# Antibody replacements against a Xanthomonadaceae DUF3247 family protein

The target is a DUF3247 family protein from Xanthomonadaceae: MSKYAERVHTDRNKIAELEALVTQLPSEARVALLLEDGRQLRGTVPVQPTVQIFRDAQEQEGVNALLRLDDLADPSHQHHLWLDQVRKVTPLGSF

The starting antibody Fv, numbered sequentially along each chain: VH: EVQLVQSGAEVKKPGASVKVSCKASGYTFTGYFFHWVRQAPGQGLEWIGGINLKLGNTYYRRKFQGRVTMTADTSTSTVYMELSSLRSEDTAVYYCARDRSSDFYSPWTIAYWGQGTLVTVSS VL: DVQVTQSPSSLSASVGDRVTITCRSSQSLDDKNGFISLSWYLHKPGKAPQLLIYDARKRESGVPDRFSGSGSGTDFTLTISSLQPEDFATYYCLQSGYIPFTFGQGTKVEIK

Backbone model:
């Protein structure tokens, strides 16, 4: 069964960027995310995202990763993001 | 020195599965990308896919998606490739290989090769 | 998928000859950091493939200097400046700038 994403990537440089972002998003991490559109989100990563094969709307195969972020201010609000939307991850630490 | 030693030849019937092992030595095992490449009789080399041991994620060529699984066992420094629903056209020598670098941003380059494992699929 | 096409499919040559094999990619293999994701392999029956050239032009350690690689973008060449008896083999180019990785179809070099 094929999984679908809004965008997929096959080029080495973008794949390396996605893999590097995954290392900054371990399970249980508290982070601030700067998105490519300029939004900033703060929250907890319940499960580390995994770079996987997806298909786009044109049935082209490539990679992306689905990231869940539970909002810090309102934990009942779950953000579901494609990892290629994330420009920067800043750890918030845990106390 | 980097050494990759693969499991022995296998003979399988159509519809079966095969799991080929590749034991690595001579370096720190984790953090490298491993590739699997095959060559069917009279054919060229064909990349099957790979596994990034730093993260555990896998990449499979489309024609193998759904039939191939690549895994690793860090305690034994061994990577595995399992291919299911075998057909006669899967008869080939299967190679494991390690990428040249463990750095995310270095170019992928298949550099160190195992000796190959002949898998024969016949009725 | 990115296609790579080798030429010729086979050739016969004598010891001492200069041999040139070409590889053309359907997309540029240059990346933003100046790397070129094209490599060359030698493969003999019963042996594992051997990396000869990486990054289009760089000779792997232990490879004789009669082997050289050139090119960028989409057009690449492997040159053997003076063919030796041990050089009869099948040669492959590989693009690794895009998944899936794709090999050329191979060039069989036979000694006359």
């Amino acid at each position: 069964m094929s999984k679908y994403a809004e965008r997929v990537h096959t080029d080495r440089n973008k794949i390396a960027e996605l893999e590097a972002l995954v290392t900054q998003l371990p399970s249980e991490a508290r982070v601030a995310l700067l998105l490519e559109d300029g939004r900033q989100l703060r929250g907890t990563v319940p499960v580390q995202p995994t770079v996987q094969i997806f298909r786009d709307a044109q049935e082209q195969e490539g990679v992306n990763a689905l990231l869940r972020l539970d909002d810090l201010a309102d934990p009942s609000h779950q953000h579901h993001l494609w990892l290629d939307q994330v420009r920067k991850v800043t750890p918030l630490g845990s106390f | 020195e980097v050494q990759l030693v693969q499991s022995g030849a296998e003979v399988k019937k159509p519809g079966a599965s095969v799991k080929v092992s590749c034991k690595a030595s001579g370096y720190t095992f984790t953090g490298y990308f491993f590739h699997w490449v095959r060559q069917a009789p009279g054919q060229g080399l064909e990349w099957i896919g790979g596994i990034n041991l730093k993260l555990g994620n896998t990449y499979y060529r489309r024609k193998f998606q759904g039939r191939v699984t690549m895994t690793a066992d860090t305690s034994t420094s061994t990577v595995y490739m399992e291919l299911s629903s075998l057909r006669s056209e899967d008869t080939a020598v299967y190679y494991c290989a390690r990428d040249r670098s463990s750095d995310f941003y270095s170019p992928w380059t298949i550099a160190y090769w195992g000796q190959g494992t002949l898998v024969t699929v016949s009725s | 998928d990115v296609q790579v096409t080798q030429s010729p499919s086979s050739l016969s040559a004598s010891v001492g000859d200069r041999v040139t094999i070409t590889c053309r990619s359907s997309q540029s293999l240059d990346d933003k950091n100046g790397f070129i994701s094209l490599s060359w392999y030698l493969h003999k029956p019963g042996k594992a493939p051997q990396l000869l050239i990486y990054d289009a032009r760089k000779r792997e350690s232990g490879v004789p200097d009669r082997f050289s690689g050139s090119g960028s973008g989409t057009d690449f060449t492997l040159t053997i400046s003076s063919l030796q008896p041990e050089d009869f083999a099948t040669y492959y180019c590989l693009q690794s700038g895009y998944i899936p990785f794709t090999f050329g179809q191979g060039t069989k070099v036979e000694i006359k």

Every structure and outcome here is a computed prediction, not a laboratory measurement.

## Mutant 1

With heavy-chain Asn52 to His and Tyr59 to Phe, predicted affinity is far lower. Both original side chains hydrogen-bond to target Glu19. Phe lacks the hydroxyl and His changes the donor geometry, which probably leaves that carboxylate poorly satisfied, though the mutant cannot be placed reliably.

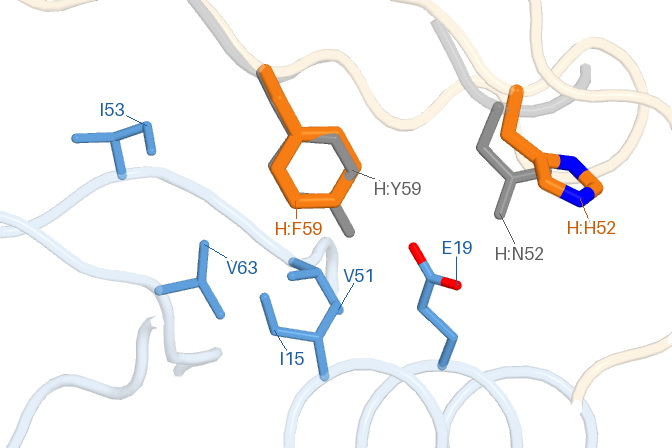
Heavy-chain Asn52 to His and Tyr59 to Phe, overlaid on the starting pose near target Glu19, with old side chains gray, new ones orange and target residues blue. In every panel, a dashed line is a polar contact in that particular model; the text goes by what most predictions agree on, which may be fewer bonds.

## Mutant 2

Heavy-chain Phe104 to Tyr with light-chain Ser96 to Gly is predicted to bind worse. The ring keeps target Glu19 and Ala20 but loses Thr23, and heavy-chain Trp108 loses target Ile15. Light-chain position 96 only grazes target Arg12 either way. Looser packing may be the cost.

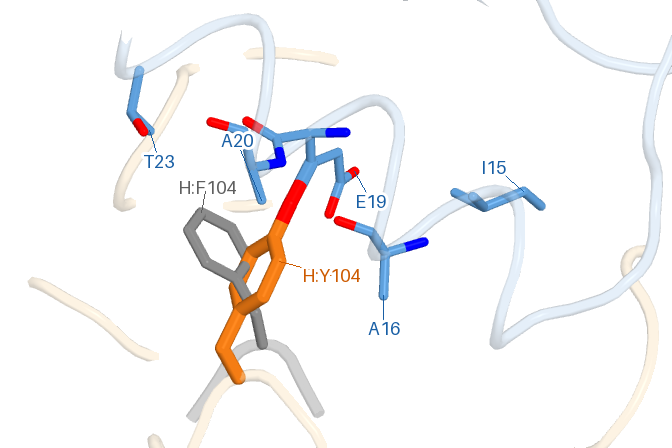
Heavy-chain Phe104 to Tyr beside target Glu19, Ala20 and Thr23.

## Mutant 3

Heavy-chain Ser106 to Trp and light-chain Lys32 to Leu come out far behind in the prediction, with no dependable binding mode. Ser106 makes a backbone hydrogen bond to target Arg12, where an indole may not fit. Leu cannot reproduce the lysine's salt bridge to target Glu17.

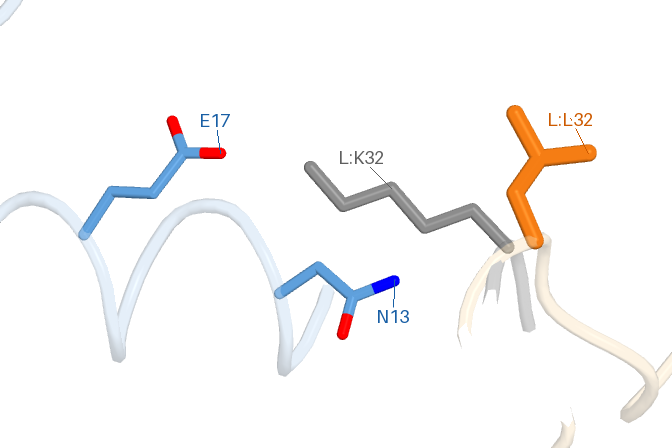
Light-chain Lys32 to Leu, overlaid on the starting pose near target Asn13 and Glu17.

## Mutant 4

Heavy-chain Asn52 to Tyr, with light-chain Gly97 to Glu and Ile99 to Gln, is predicted to diminish binding sharply. The new contacts are uncertain. Plausibly Tyr disrupts the bond to target Glu19, Glu repels target Asp11, and Gln is too polar to replace Ile against target Ile15.

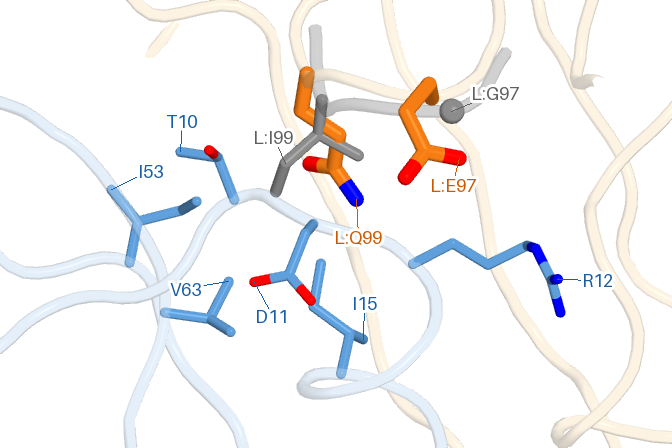
Light-chain Gly97 to Glu and Ile99 to Gln, overlaid on the starting pose near target Asp11 and Ile15.

## Mutant 5

Combining heavy-chain Asn52 to Leu and Tyr59 to Thr with light-chain Gly97 to Leu gives much lower predicted affinity. No clear orientation emerges. Two hydrogen bonds to target Glu19 are probably lost, and Thr seems too short to cover target Val51 and Val63 as the ring does.

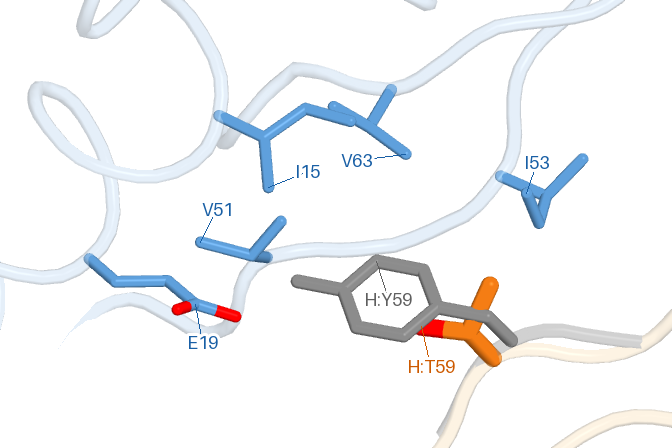
Heavy-chain Tyr59 to Thr, overlaid on the starting pose near target Glu19, Val51 and Val63.

## Mutant 6

Heavy-chain Ser106 to Ala with light-chain Ile99 to Leu is predicted to bind better, and becomes the working design. Their backbone hydrogen bonds, to target Arg12 and Thr10 respectively, survive. Leu stays against target Ile15, though packing with Thr10 drops away. Heavy-chain Tyr105 gains target Ala20 and heavy-chain Pro107 gains target Arg12, suggesting a better-seated CDR-H3. Either replacement could be responsible.

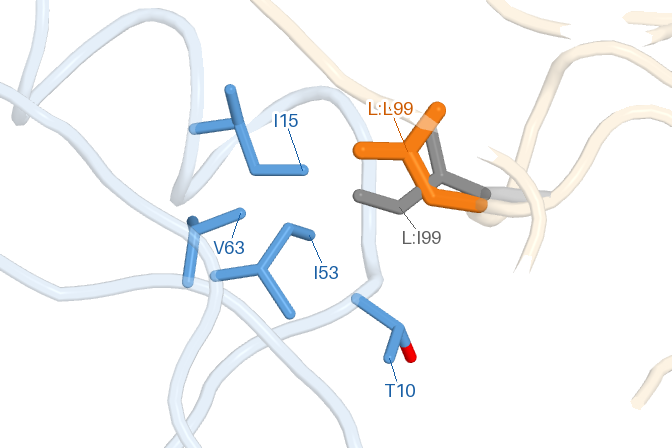
Light-chain Ile99 to Leu beside target Thr10 and Ile15.

## Mutant 7

Heavy-chain Tyr59 to Phe and Phe104 to Leu, with light-chain Tyr98 to His, fall far behind in the prediction. Phe59 retains target Val51 and Val63 but loses Ile53 and the Glu19 hydrogen bond. Leu104 trades target Ala20 and Thr23 for a backbone bond to Arg12, and His98 only brushes target Asp11. Target Arg12 also loses heavy-chain Pro107 and its salt bridge with light-chain Asp31, so the damage looks distributed.

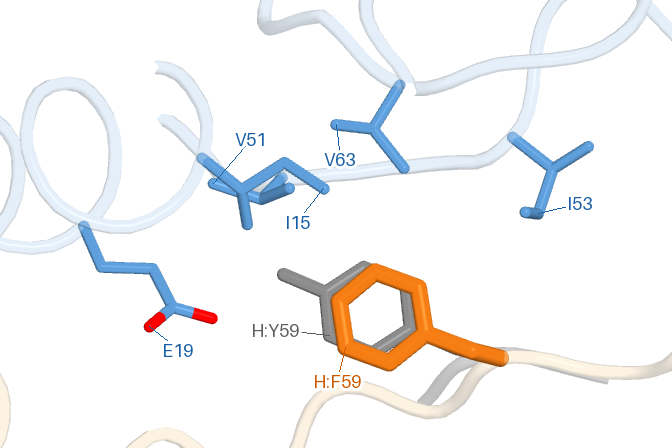
Heavy-chain Tyr59 to Phe beside target Glu19, Val51 and Val63.

## Mutant 8

After heavy-chain Asn57 to Pro, with light-chain Ser96 to Gly and Leu99 to Ser, predicted affinity is far lower and the complex ill-defined. Proline removes a donor to target Glu19 and may distort CDR-H2, while Ser99 offers little to target Ile15.

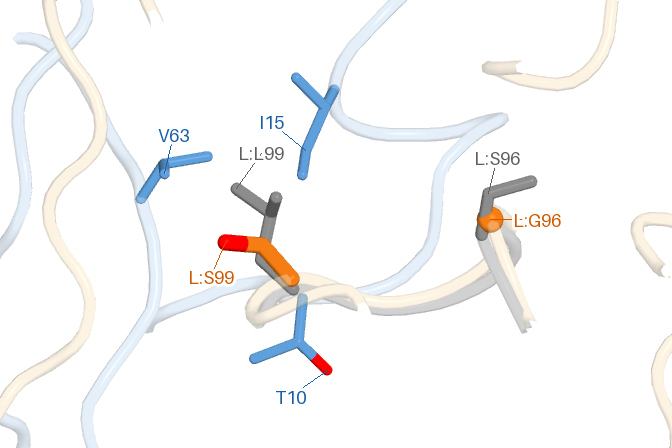
Light-chain Leu99 to Ser and Ser96 to Gly, overlaid on the working design's pose near target Thr10 and Ile15.

## Mutant 9

Light-chain Asp31 to Leu and Lys32 to Gln are predicted to diminish binding greatly. The original CDR-L1 pair forms salt bridges with target Arg12 and Glu17. Neutralizing both may explain why the antibody finds no convincing placement.

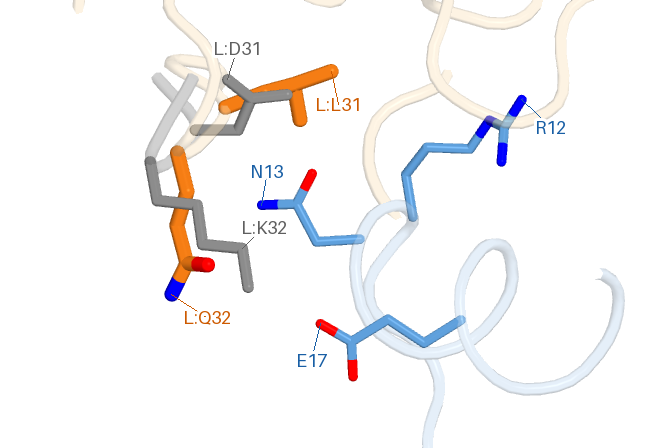
Light-chain Asp31 to Leu and Lys32 to Gln near target Arg12, Asn13 and Glu17.

## Mutant 10

Heavy-chain Asn57 to Ala and Phe104 to Leu, plus light-chain Lys32 to Ser, lower the predicted affinity. Ala gives up a hydrogen bond to target Glu19, and Leu loses target Ala20 and Thr23. Ser exchanges the salt bridge to target Glu17 for a hydrogen bond to Asn13, apparently too little compensation.

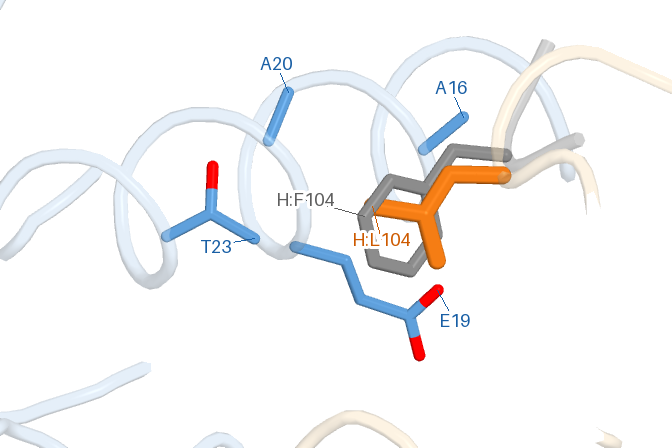
Heavy-chain Phe104 to Leu beside target Glu19, Ala20 and Thr23.

## Mutant 11

Heavy-chain Tyr105 to Phe, with light-chain Lys32 to Ser and Gly97 to Arg, comes out about level in the prediction and is not kept. Phe extends its packing from target Ala20 to Ala16 and Glu17. The salt bridge to target Glu17 disappears while Arg forms one with target Asp11, so gains and losses may cancel.

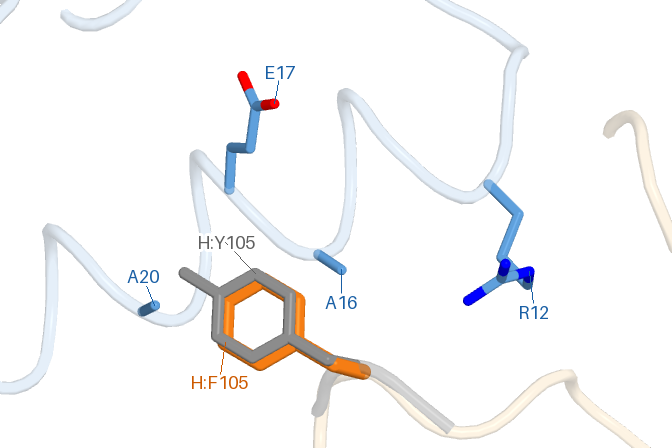
Heavy-chain Tyr105 to Phe beside target Ala16, Glu17 and Ala20.

## Mutant 12

The mutant with heavy-chain Leu55 to Pro, Asn57 to Leu and Pro107 to Ile is predicted to bind far worse. Its geometry is unreliable, but the replacements put at risk, respectively, packing against target Glu19 and Val22, a hydrogen bond to Glu19, and contact with Arg12. Adding and removing prolines may also reshape both loops.

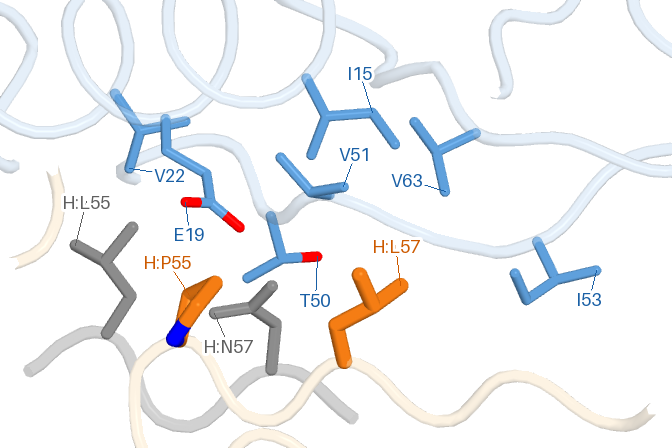
Heavy-chain Leu55 to Pro and Asn57 to Leu near target Glu19, Val22 and Val51.

## Mutant 13

Heavy-chain Phe104 to Leu and Tyr105 to Phe, with light-chain Phe101 to Leu, are predicted to boost binding greatly. All three enter the working design. Leu104 loses target Ala20 and Thr23 but takes over the backbone bond to Arg12, while Phe105 spreads across target Ala16, Glu17 and Ala20.

Leu104 accompanies losses in mutants 7 and 10, so it may need Phe105 beside it to cover the helix. Light-chain position 101 makes no lasting target contact either way, and the contacts do not fully explain so large a gain.

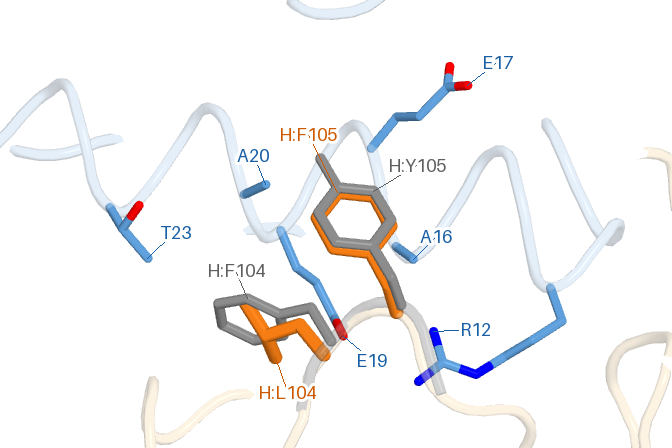
Heavy-chain Phe104 to Leu and Tyr105 to Phe beside target Arg12, Ala16, Glu19 and Ala20.

## Mutant 14

With heavy-chain Asn52 to Phe, and light-chain Asp31 to Glu and Tyr98 to Asp, predicted affinity is much lower. No trustworthy arrangement emerges. Phe cannot hydrogen-bond to target Glu19, and Asp98 replaces a ring lying against target Thr10 and Asp11 with a probably repulsive charge.

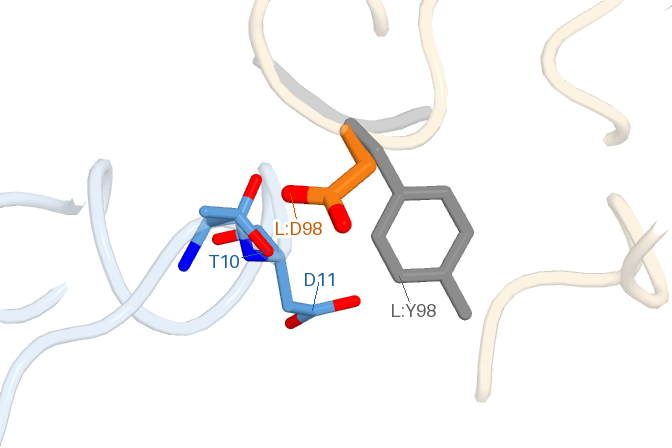
Light-chain Tyr98 to Asp, overlaid on the working design's pose near target Thr10 and Asp11.

## Mutant 15

Heavy-chain Leu55 to Val and Ala106 to Ser, with light-chain Lys32 to Tyr, come out behind in the prediction. Val keeps target Glu19 and Ser keeps the backbone bond to target Arg12. Despite added packing elsewhere on target Val51 and Ala20, the lost salt bridge from Lys32 to target Glu17 may tip the balance.

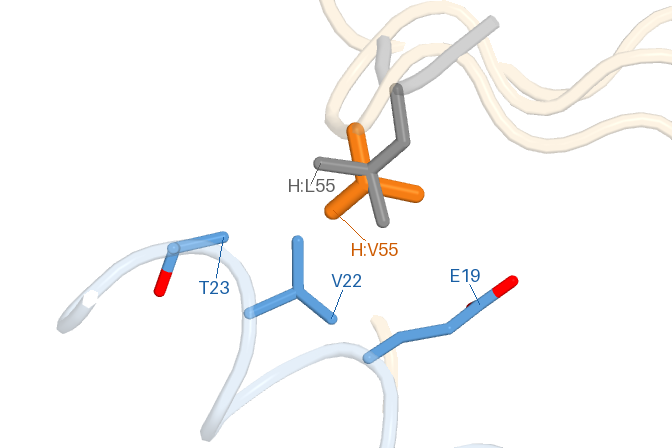
Heavy-chain Leu55 to Val beside target Glu19 and Val22.

## Mutant 16

Heavy-chain Asn57 to Ala and Ala106 to Ser, with light-chain Gly97 to Arg, leave predicted affinity about unchanged, so the working design stays. Both backbone bonds to target Arg12 persist. Arg's new salt bridge to target Asp11 may offset Asn57's lost hydrogen bond to target Glu19.

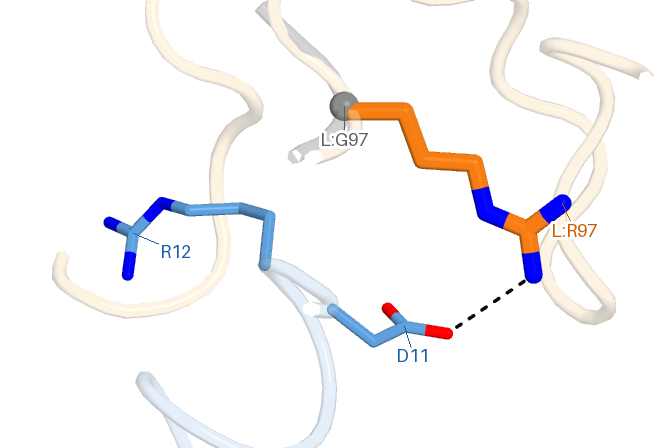
Light-chain Gly97 to Arg beside target Asp11 and Arg12.

## Mutant 17

Heavy-chain Leu55 to Val and Asn57 to Ala, with light-chain Gly97 to Arg, come out ahead in the prediction and are kept. Again a hydrogen bond to target Glu19 is exchanged for a salt bridge to Asp11. Val still touches target Glu19, and light-chain Leu99 gains packing on target Thr10. Only heavy-chain Val55 and Ala106 distinguish this from mutant 16, and either could supply the advantage.

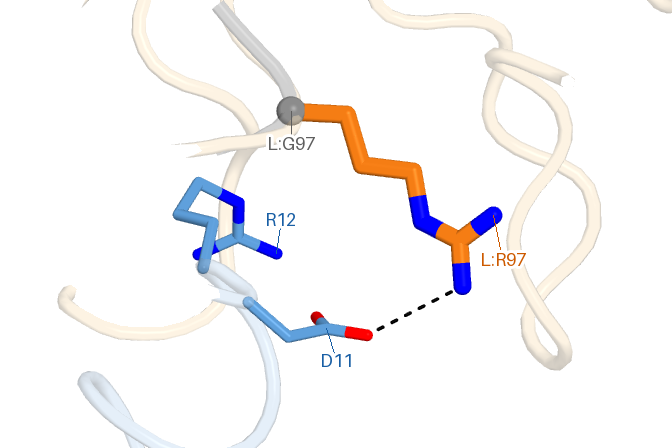
Light-chain Gly97 to Arg near target Asp11 and Arg12.

## What the target wants from a binder

Mutant 17 is the best design overall, with a confidently modelled interface and far higher predicted affinity than the start: VH: EVQLVQSGAEVKKPGASVKVSCKASGYTFTGYFFHWVRQAPGQGLEWIGGINLKVGATYYRRKFQGRVTMTADTSTSTVYMELSSLRSEDTAVYYCARDRSSDLFAPWTIAYWGQGTLVTVSS VL: DVQVTQSPSSLSASVGDRVTITCRSSQSLDDKNGFISLSWYLHKPGKAPQLLIYDARKRESGVPDRFSGSGSGTDFTLTISSLQPEDFATYYCLQSRYLPLTFGQGTKVEIK

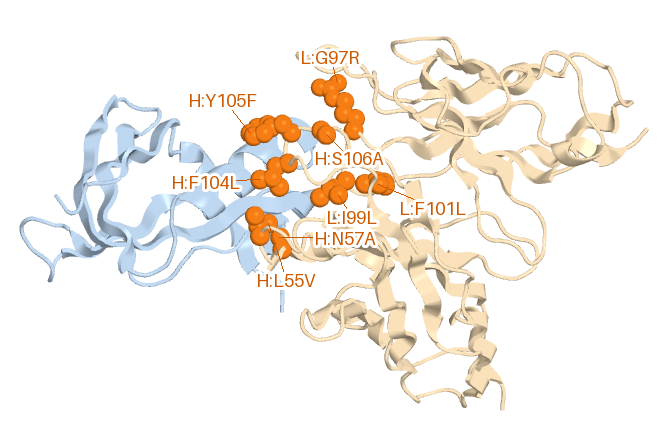
The final complex, with the target pale blue, the antibody pale orange and side chains that differ from the start as orange spheres.

The predictions favor hydrogen-bond donors around target Glu19, especially heavy-chain Asn52 and Tyr59, whose ring also covers target Ile15, Val51 and Val63. Every mutant replacing either falls far behind, although none changes it alone. Heavy-chain Asn57 can give way to Ala in suitable company.

Along the target helix, they favor nonpolar side chains: heavy-chain Val55, Leu104, Phe105 and Trp108, and light-chain Leu99. Backbone hydrogen bonds hold target Thr10 and Arg12, with a small residue preferred at heavy-chain 106. Light-chain Lys32 and Arg97 supply positive charges for target Glu17 and Asp11, while light-chain Asp31 and Tyr98 appear worth keeping against target Asn13 and Asp11.

Judging from combined replacements, the things to avoid are acids at light-chain 97 or 98, polar residues at light-chain 99, bulk at heavy-chain 52 or 106, and prolines at heavy-chain 55 or 57.